# Substitutions in a minibinder against ribosomal protein S18-alanine N-acetyltransferase

The target is ribosomal protein S18-alanine N-acetyltransferase from the Terrabacteria group.

Target sequence: MTFLELGLEPLQSQHLPQALDLDRLCLGGLWSLEGYRRELESPRSTLLALRIRGACSENMVGMGCFWAILEEAHLTLLAIHPDYQGRGFGQLLLLALLQDARQRGLERATLEVSANNAIALALYQKFGFKIAGRRQRYYPSGEDALILWRGDLARGEFAEQLQAWQQQIHHRLQKSQLTLRNKY

Starting binder sequence: MISKKKAREIAEKLKDEAEKNLEALEAEAKKAKKEGNDEEAKKIIKEIRRLIREVLFLRAKLFGKDTFKP

In silico complex, binder last:
Amino acid sequence: MTFLELGLEPLQSQHLPQALDLDRLCLGGLWSLEGYRRELESPRSTLLALRIRGACSENMVGMGCFWAILEEAHLTLLAIHPDYQGRGFGQLLLLALLQDARQRGLERATLEVSANNAIALALYQKFGFKIAGRRQRYYPSGEDALILWRGDLARGEFAEQLQAWQQQIHHRLQKSQLTLRNKY
Amino acid sequence: MISKKKAREIAEKLKDEAEKNLEALEAEAKKAKKEGNDEEAKKIIKEIRRLIREVLFLRAKLFGKDTFKP
Repeated sequence: MTFLELGLEPLQSQHLPQALDLDRLCLGGLWSLEGYRRELESPRSTLLALRIRGACSENMVGMGCFWAILEEAHLTLLAIHPDYQGRGFGQLLLLALLQDARQRGLERATLEVSANNAIALALYQKFGFKIAGRRQRYYPSGEDALILWRGDLARGEFAEQLQAWQQQIHHRLQKSQLTLRNKY
Repeated sequence: MISKKKAREIAEKLKDEAEKNLEALEAEAKKAKKEGNDEEAKKIIKEIRRLIREVLFLRAKLFGKDTFKP
């Protein structure tokens, strides 16, 4: 039985066309090609790509980004290709973002998400994000945004949680005949 | 009514301008902390967070949805 490889690494310039395709598919065209290029070049940005390598092809199946501002990671996007959703890839990518935020010495992570985005809310709450606020009628649709917050990234307890989550995710990937090439 | 392309250009320009302001504000916050001026540092940090929220709010307003599709 041949395992497929997942690669999880900083997005690189040769990956920009696939990042743009994923943006169009999942996010409706959030950033231009030049917008993503500027994210690659910004020292305050962490932009990670999740790629799956088969026998004859390698495809980007996810990406995630945060902006480092003072001691805070401000998550700005996290997208998984629809054909690959429901397999723990969003958890893997979020874990890698949190590990990178900790490695940068950041102390907290935060984001704003639609109150109606139940899947994203469940994901972030699993990783210890708490609802810290609410902005009424934030989106043009009339939907509220929830402000999510995760503190204590620098604490040893959080490092232990990261290791435990990593082991759980790796076990899940192994059961799906997937291996992670990188150390996230 | 503006096109999605024009909306994207506006949001990217505003993000670029916000980054310039953030760099200056971060330097001022670090200076205030070094000088022991905790109240000034808190004020600057609050302004930094407000600026970030304004950029993110403009994105949400122009594109109509959050950016989280896990």

All structures and binding outcomes here are computational predictions, and none has been measured.

## K30->Y

K30, in the binder's first helix, makes no steady contact with the target. K30->Y leaves the predicted hold on the target tighter than that of the starting design. The tyrosine only grazes target L70 and E71, so its contacts do little to explain the gain. The substitution is carried forward.

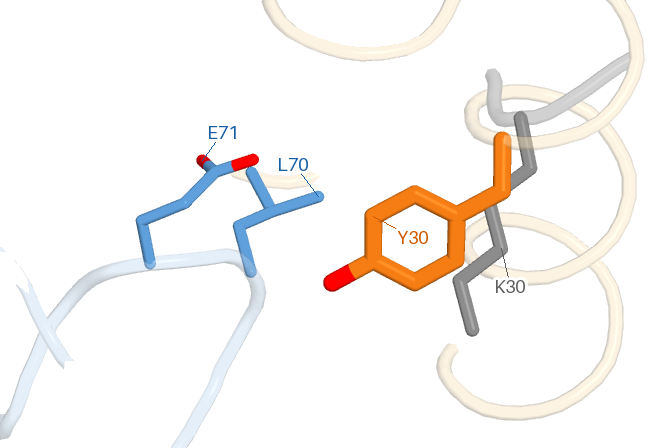
K30->Y beside target L70 and E71, with the old side chain in gray, the new one in orange and target residues in blue. Throughout, dashed lines are the polar contacts of just the one model drawn; a bond that most other predictions lack is treated as absent in the text.

## K33->R and F63->W

Binder K33, in helix 1, forms a salt bridge with target E71, while F63, in helix 2, rests against target L30. As far as predicted binding goes, the pair is neutral. Arginine keeps the bridge, and tryptophan keeps L30 while reaching target G29. Each seems to do its predecessor's job, and neither is kept.

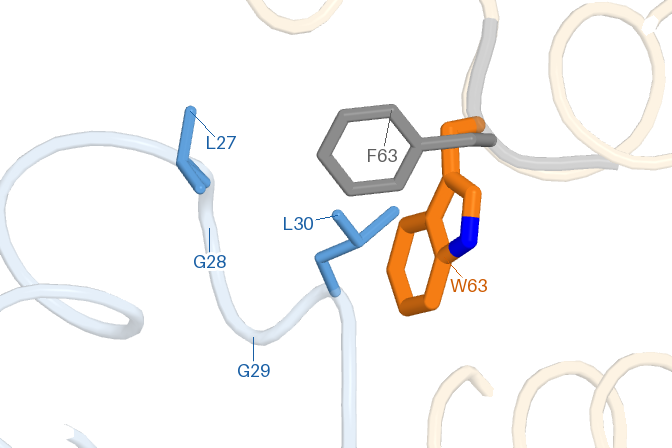
F63->W near target L27, G28, G29 and L30.

## E12->V and Y30->H

In helix 1, binder E12 lies against target W31 and hydrogen-bonds to the backbone and side chain of S32. Binder Y30 skims target L70 and E71. The mutant shows much poorer predicted binding. Histidine settles against L70, but valine only brushes target R38, and binder E19 loses its salt bridge to target R44. Removing the glutamate's hydrogen bonds is the likelier cause, though neither substitution is tested alone.

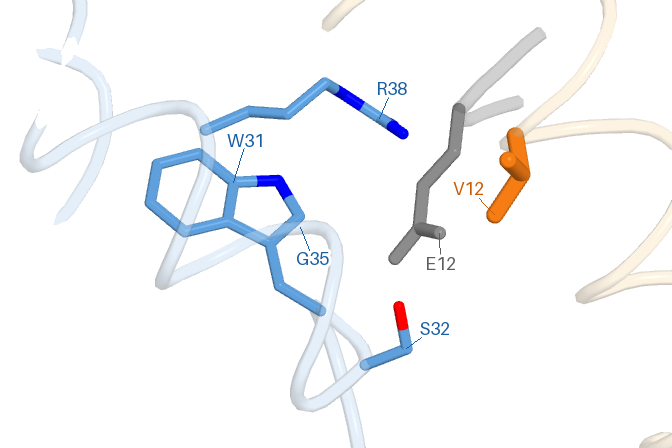
E12->V near target W31, S32, G35 and R38.

## R8->Q and F68->M

Binder R8, in helix 1, hydrogen-bonds to the backbone of target G29 and lies along L30, W31 and S32, near the like-charged R24. F68, in the binder's tail, sits among target L75 through L78, L111, V113 and Y124. With both substitutions, the binder is predicted to underperform the best design so far. Glutamine adds a bond to the W31 backbone but leaves L30, and methionine loses L78 and L111. The contacts do not settle which change is responsible.

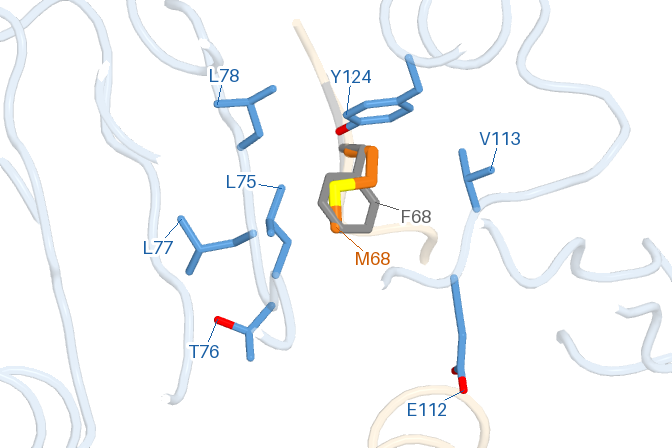
F68->M among target L75, T76, L77, L78, E112, V113 and Y124.

## R8->Q and K69->S

Binder R8 runs along target G29 through S32. K69, in the tail, touches target C26 and A79 and pairs its backbone with L78 and I80. These substitutions loosen the modelled hold on the target. Glutamine bonds to the G29 and W31 backbones. Serine keeps the pairing and gains a backbone bond to target Q85, but no longer reaches A79. Shortening the lysine may contribute, though its effect is not isolated.

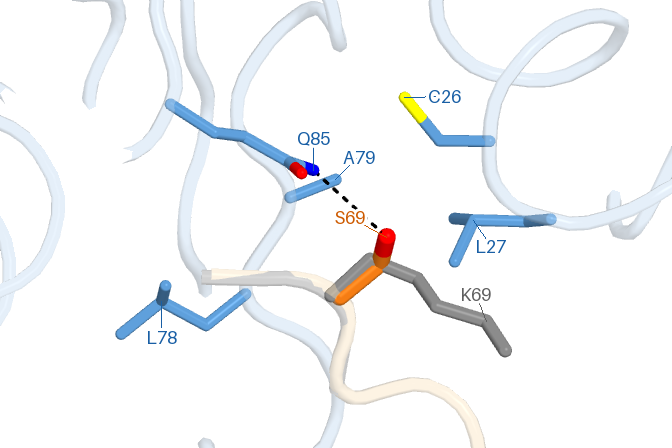
K69->S near target C26, L27, L78, A79 and Q85.

## E19->Y

Binder E19, in helix 1, hydrogen-bonds to target S42 and forms a salt bridge with R44. For predicted binding, E19->Y is neutral. Tyrosine lies against target R44 and W67 and hydrogen-bonds to the latter, which plausibly makes up for the lost charge pair. Glutamate stays.

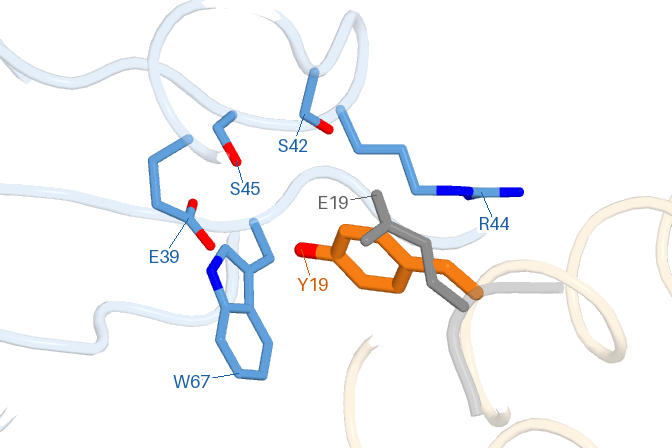
E19->Y near target E39, S42, R44, S45 and W67.

## I52->M and F63->R

In helix 2, binder I52 touches target I69 and H74, and F63 touches target L30. The mutant shows poorer computed binding. Methionine keeps both neighbors and adds target W67. Arginine leaves L30 and hydrogen-bonds to the backbones of target C26 and L27. Those bonds may not repay the loss of a hydrophobic contact, although the methionine could share the blame.

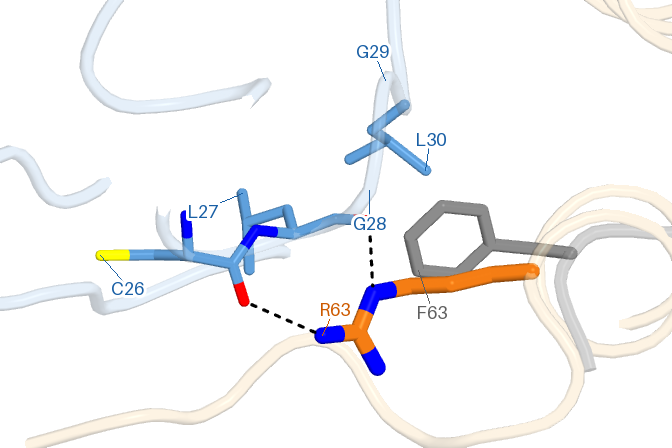
F63->R near target C26, L27, G28, G29 and L30.

## F57->M and K65->L

Binder F57, in helix 2, leans on target Y138 and bonds to it through its own backbone. K65, in the tail, only grazes target C26, L27, G28 and Y139. This mutant is predicted to underperform the best design so far. Methionine touches target E112 and Y138 without the hydrogen bond, leucine meets L27, and binder D66 slips away from target V113 and Y139. A disturbed fit around the two tyrosines may be the cost of either substitution.

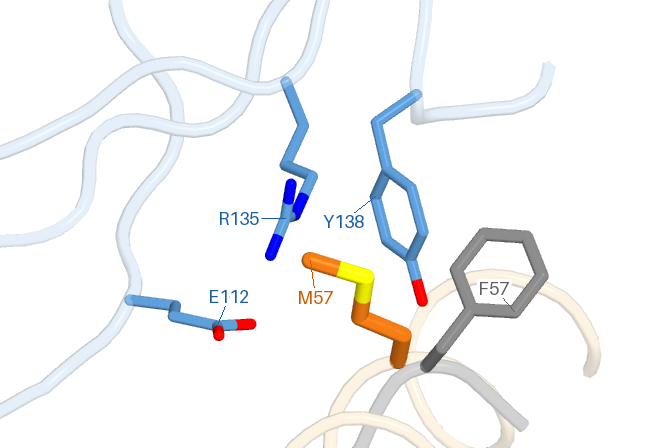
F57->M near target E112, R135 and Y138.

## K69->Q

Binder K69 lays its side chain against target C26 and A79 while its backbone pairs with L78 and I80. K69->Q leaves the predicted hold looser than in the best design so far. The pairing survives and a backbone bond to target Q85 appears, but both side-chain contacts vanish. Lysine's long aliphatic stem probably suits this surface better than glutamine does.

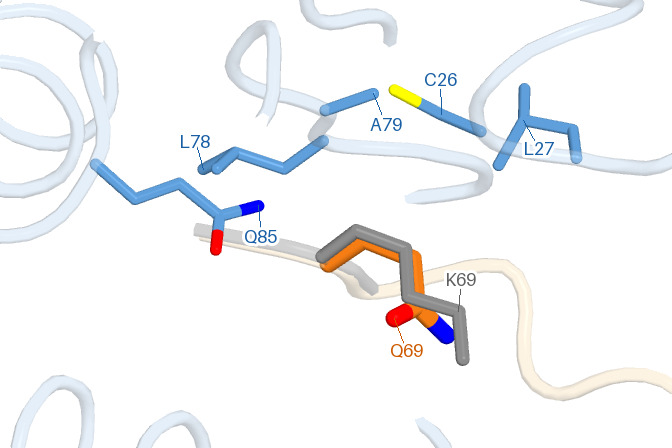
K69->Q near target C26, L27, L78, A79 and Q85.

## K15->L and F57->V

Binder K15, in helix 1, lies against target W31 and W67 and forms a salt bridge with E39. Binder F57 contacts and hydrogen-bonds to target Y138. As far as predicted binding goes, the pair is strongly detrimental. Leucine retains both tryptophans but cannot pair with E39, and valine touches Y138 without the backbone bond. Either lost polar interaction could account for the drop.

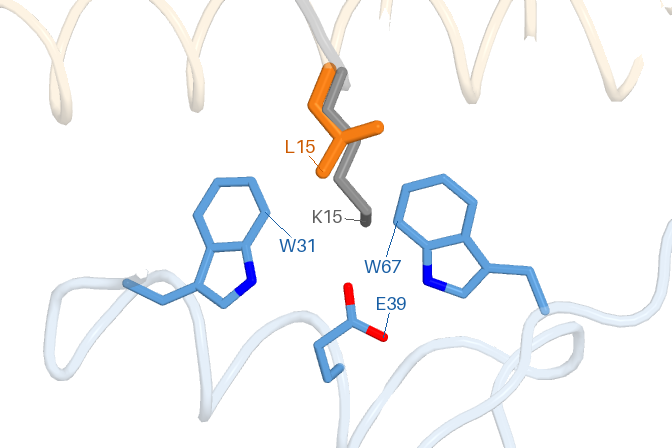
K15->L near target W31, E39 and W67.

## R8->Q and K61->Q

Binder R8 bonds to the target G29 backbone, close to the positive charge of R24. K61, in helix 2, makes only glancing contact with target P140. The mutant shows better predicted binding, and both substitutions are carried forward. Q8 bonds to the G29 and W31 backbones without the charge repulsion, while Q61 bonds to the target Y138 backbone and rests on P140. Since R8->Q also appears in two poorer mutants, its partner probably matters, but neither is isolated.

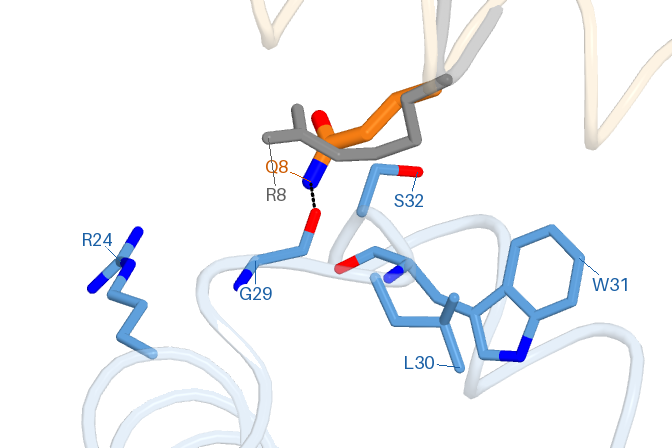
R8->Q near target R24, G29, L30, W31 and S32.

## Q8->E

Binder Q8 hydrogen-bonds to the backbones of target G29 and W31 and also touches L30. With Q8->E, the binder is predicted to fall far short of the best design so far. Glutamate scarcely reaches G29, and binder A11 and E12 lose contact with W31. Although similar to glutamine in shape, a carboxylate cannot donate hydrogen bonds to backbone carbonyls, which likely explains the loss.

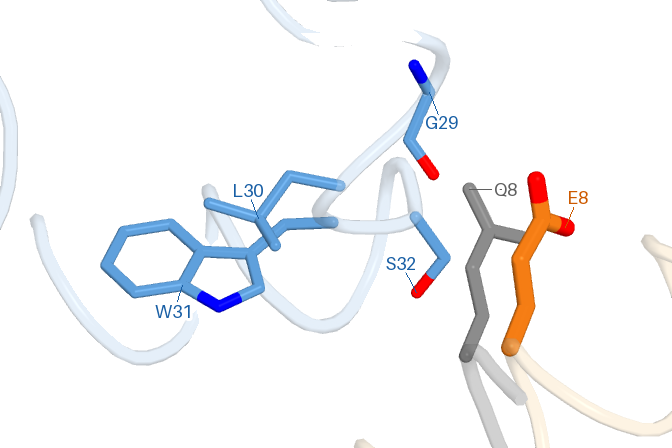
Q8->E near target G29, L30, W31 and S32.

## K4->R and R49->H

Binder K4, early in helix 1, bonds to the backbone of target G28. R49, in helix 2, forms salt bridges with target E71 and E72 but sits near the like-charged R108. Together the substitutions tighten the predicted hold, and both are carried forward. R4 keeps the bond and extends to target G29. H49 touches and hydrogen-bonds to E72, while binder K33 pairs with E71. Relief from repulsion and the wider reach of R4 may both help.

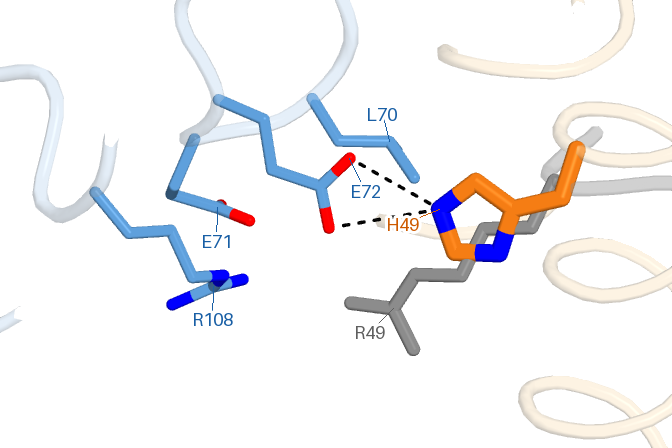
R49->H near target L70, E71, E72 and R108.

## Q8->L and F63->M

Binder Q8 bonds to the target G29 backbone and lies along L30 through S32, while F63 rests on L30. For computed binding, this pair is detrimental. Methionine keeps L30 and adds target L27. Leucine retains W31 and S32 but makes no hydrogen bond. This fits a need for a donor at position 8, though the methionine may also play a part.

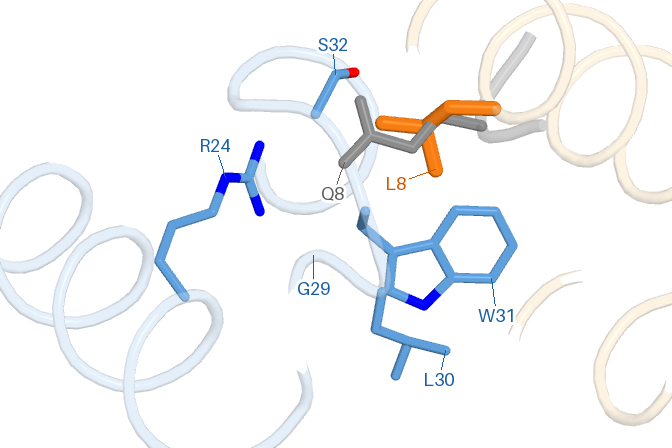
Q8->L near target R24, G29, L30, W31 and S32.

## R53->A and T67->G

Binder R53, in helix 2, sits near the like-charged target R135. T67, in the tail, touches target L30 and L77 and bonds to the T76 and L78 backbones. The mutant shows essentially unchanged predicted binding and is not kept. Alanine removes the repulsion and just brushes target Y138, while glycine retains only the pairing with L78. A gain and a loss may cancel, or both side chains may matter little.

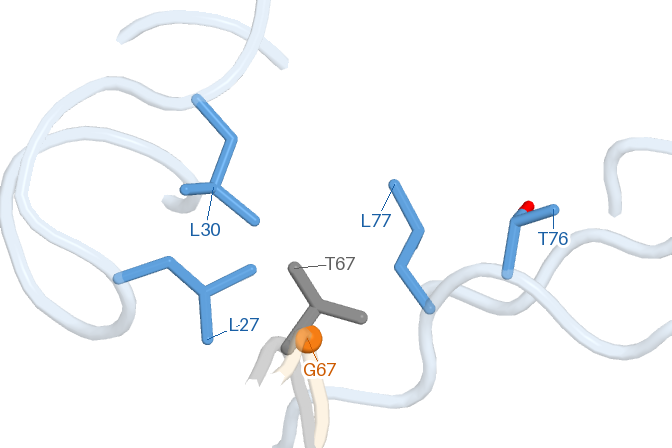
T67->G near target L27, L30, T76 and L77.

## F68->Q and P70->V

Binder F68 fills the site lined by target L75 through L78, L111, V113 and Y124. The terminal P70 touches target I119, A120 and L123. This mutant is predicted to perform like the best design so far and is not kept. Glutamine gives up L75 through L78 but hydrogen-bonds to Y124, while valine keeps proline's neighbors and adds L78. The new contacts may offset the missing ring.

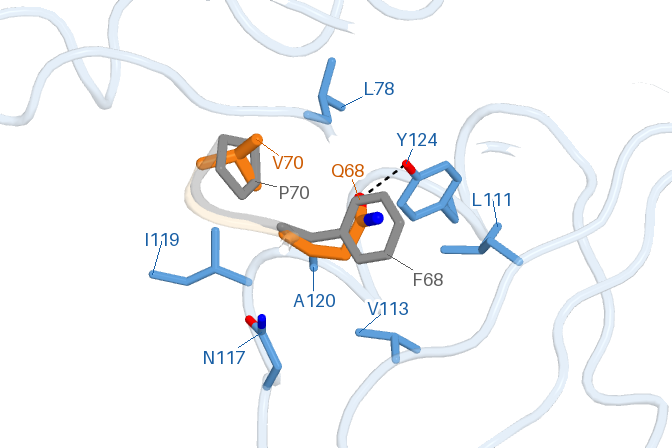
F68->Q and P70->V near target L78, L111, V113, N117, I119, A120 and Y124.

## A60->D and F68->Q

Binder A60, in helix 2, tucks against target Y138 and Y139, and F68 occupies its largely hydrophobic site beside target Y124. The substitutions leave the modelled hold looser. Aspartate hydrogen-bonds to Y138 but brings its negative charge close to target E112. Glutamine again bonds to Y124, this time without touching L111. Because F68->Q is tolerated alongside P70->V, the aspartate's repulsion is the likelier cause.

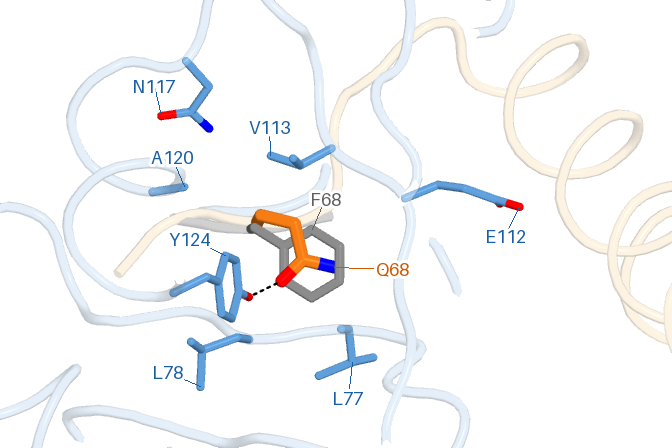
F68->Q near target L77, L78, E112, V113, N117, A120 and Y124.

## F68->Q and K69->N

Binder F68 contacts target L75 through L78, L111, V113 and Y124, and K69 lies against target C26 and A79. As far as predicted binding goes, the pair is neutral and is not kept. Q68 bonds to Y124. N69 loses A79 but keeps C26 and the backbone pairing, and adds hydrogen bonds to the C26 backbone and target Q85. These polar contacts may compensate for the reduced packing.

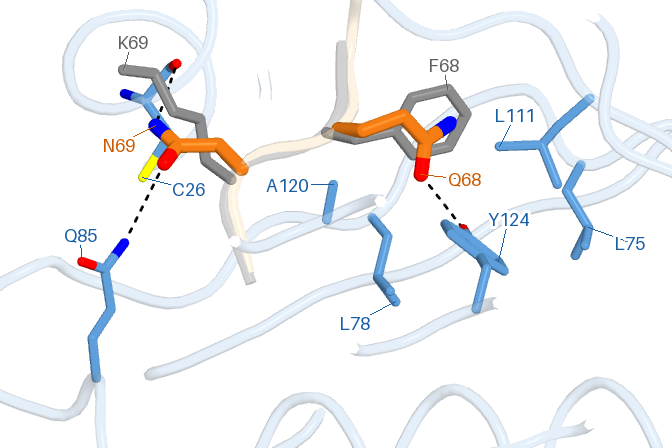
F68->Q and K69->N near target C26, L75, L78, Q85, L111, A120 and Y124.

## The best design

The best design carries K4->R, R8->Q, K30->Y, R49->H and K61->Q. It is predicted to bind far better than the starting design, and its interface is modelled with confidence.

Final binder sequence: MISRKKAQEIAEKLKDEAEKNLEALEAEAYKAKKEGNDEEAKKIIKEIHRLIREVLFLRAQLFGKDTFKP

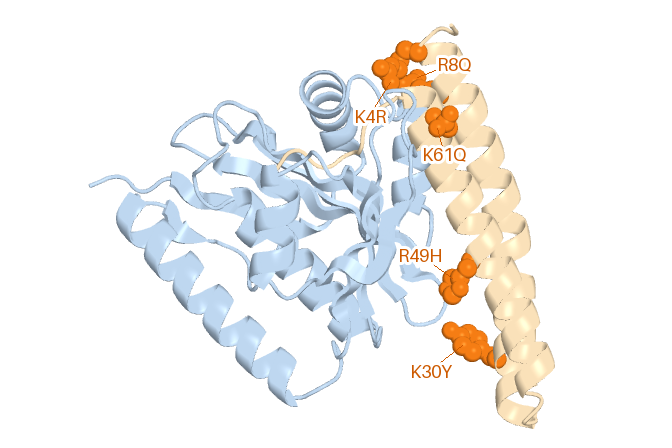
The final complex, with the target in pale blue, the binder in pale orange and side chains that differ from the start as orange spheres.

## What this target wants

Along helix 1, the predictions favor hydrogen-bond donors at binder positions 4 and 8, facing the backbone of the target loop that begins at G28. They also favor binder E12 against target S32 and R38, and binder K15 between the target's tryptophans and E39. Position 19 accepts glutamate or tyrosine, and tyrosine beats lysine at 30 for unclear reasons.

In helix 2, the favored arrangement has histidine at 49 beside target E72, and F57, a small A60 and Q61 around target Y138. Hydrophobic residues at 52, 55 and 56 cover target I69 and W67, and an aromatic at 63 covers target L30.

The tail pairs its backbone with target L78 and I80 in the models and tolerates some side-chain changes. Position 68 takes phenylalanine or, with suitable neighbors, glutamine, while 69 does best when it stays in contact with target C26.

The predictions argue most clearly against glutamate at 8 and glutamine at 69. On the weaker evidence of paired substitutions, they also disfavor aliphatic replacements at 8, 12, 15 and 57, aspartate at 60 and arginine at 63.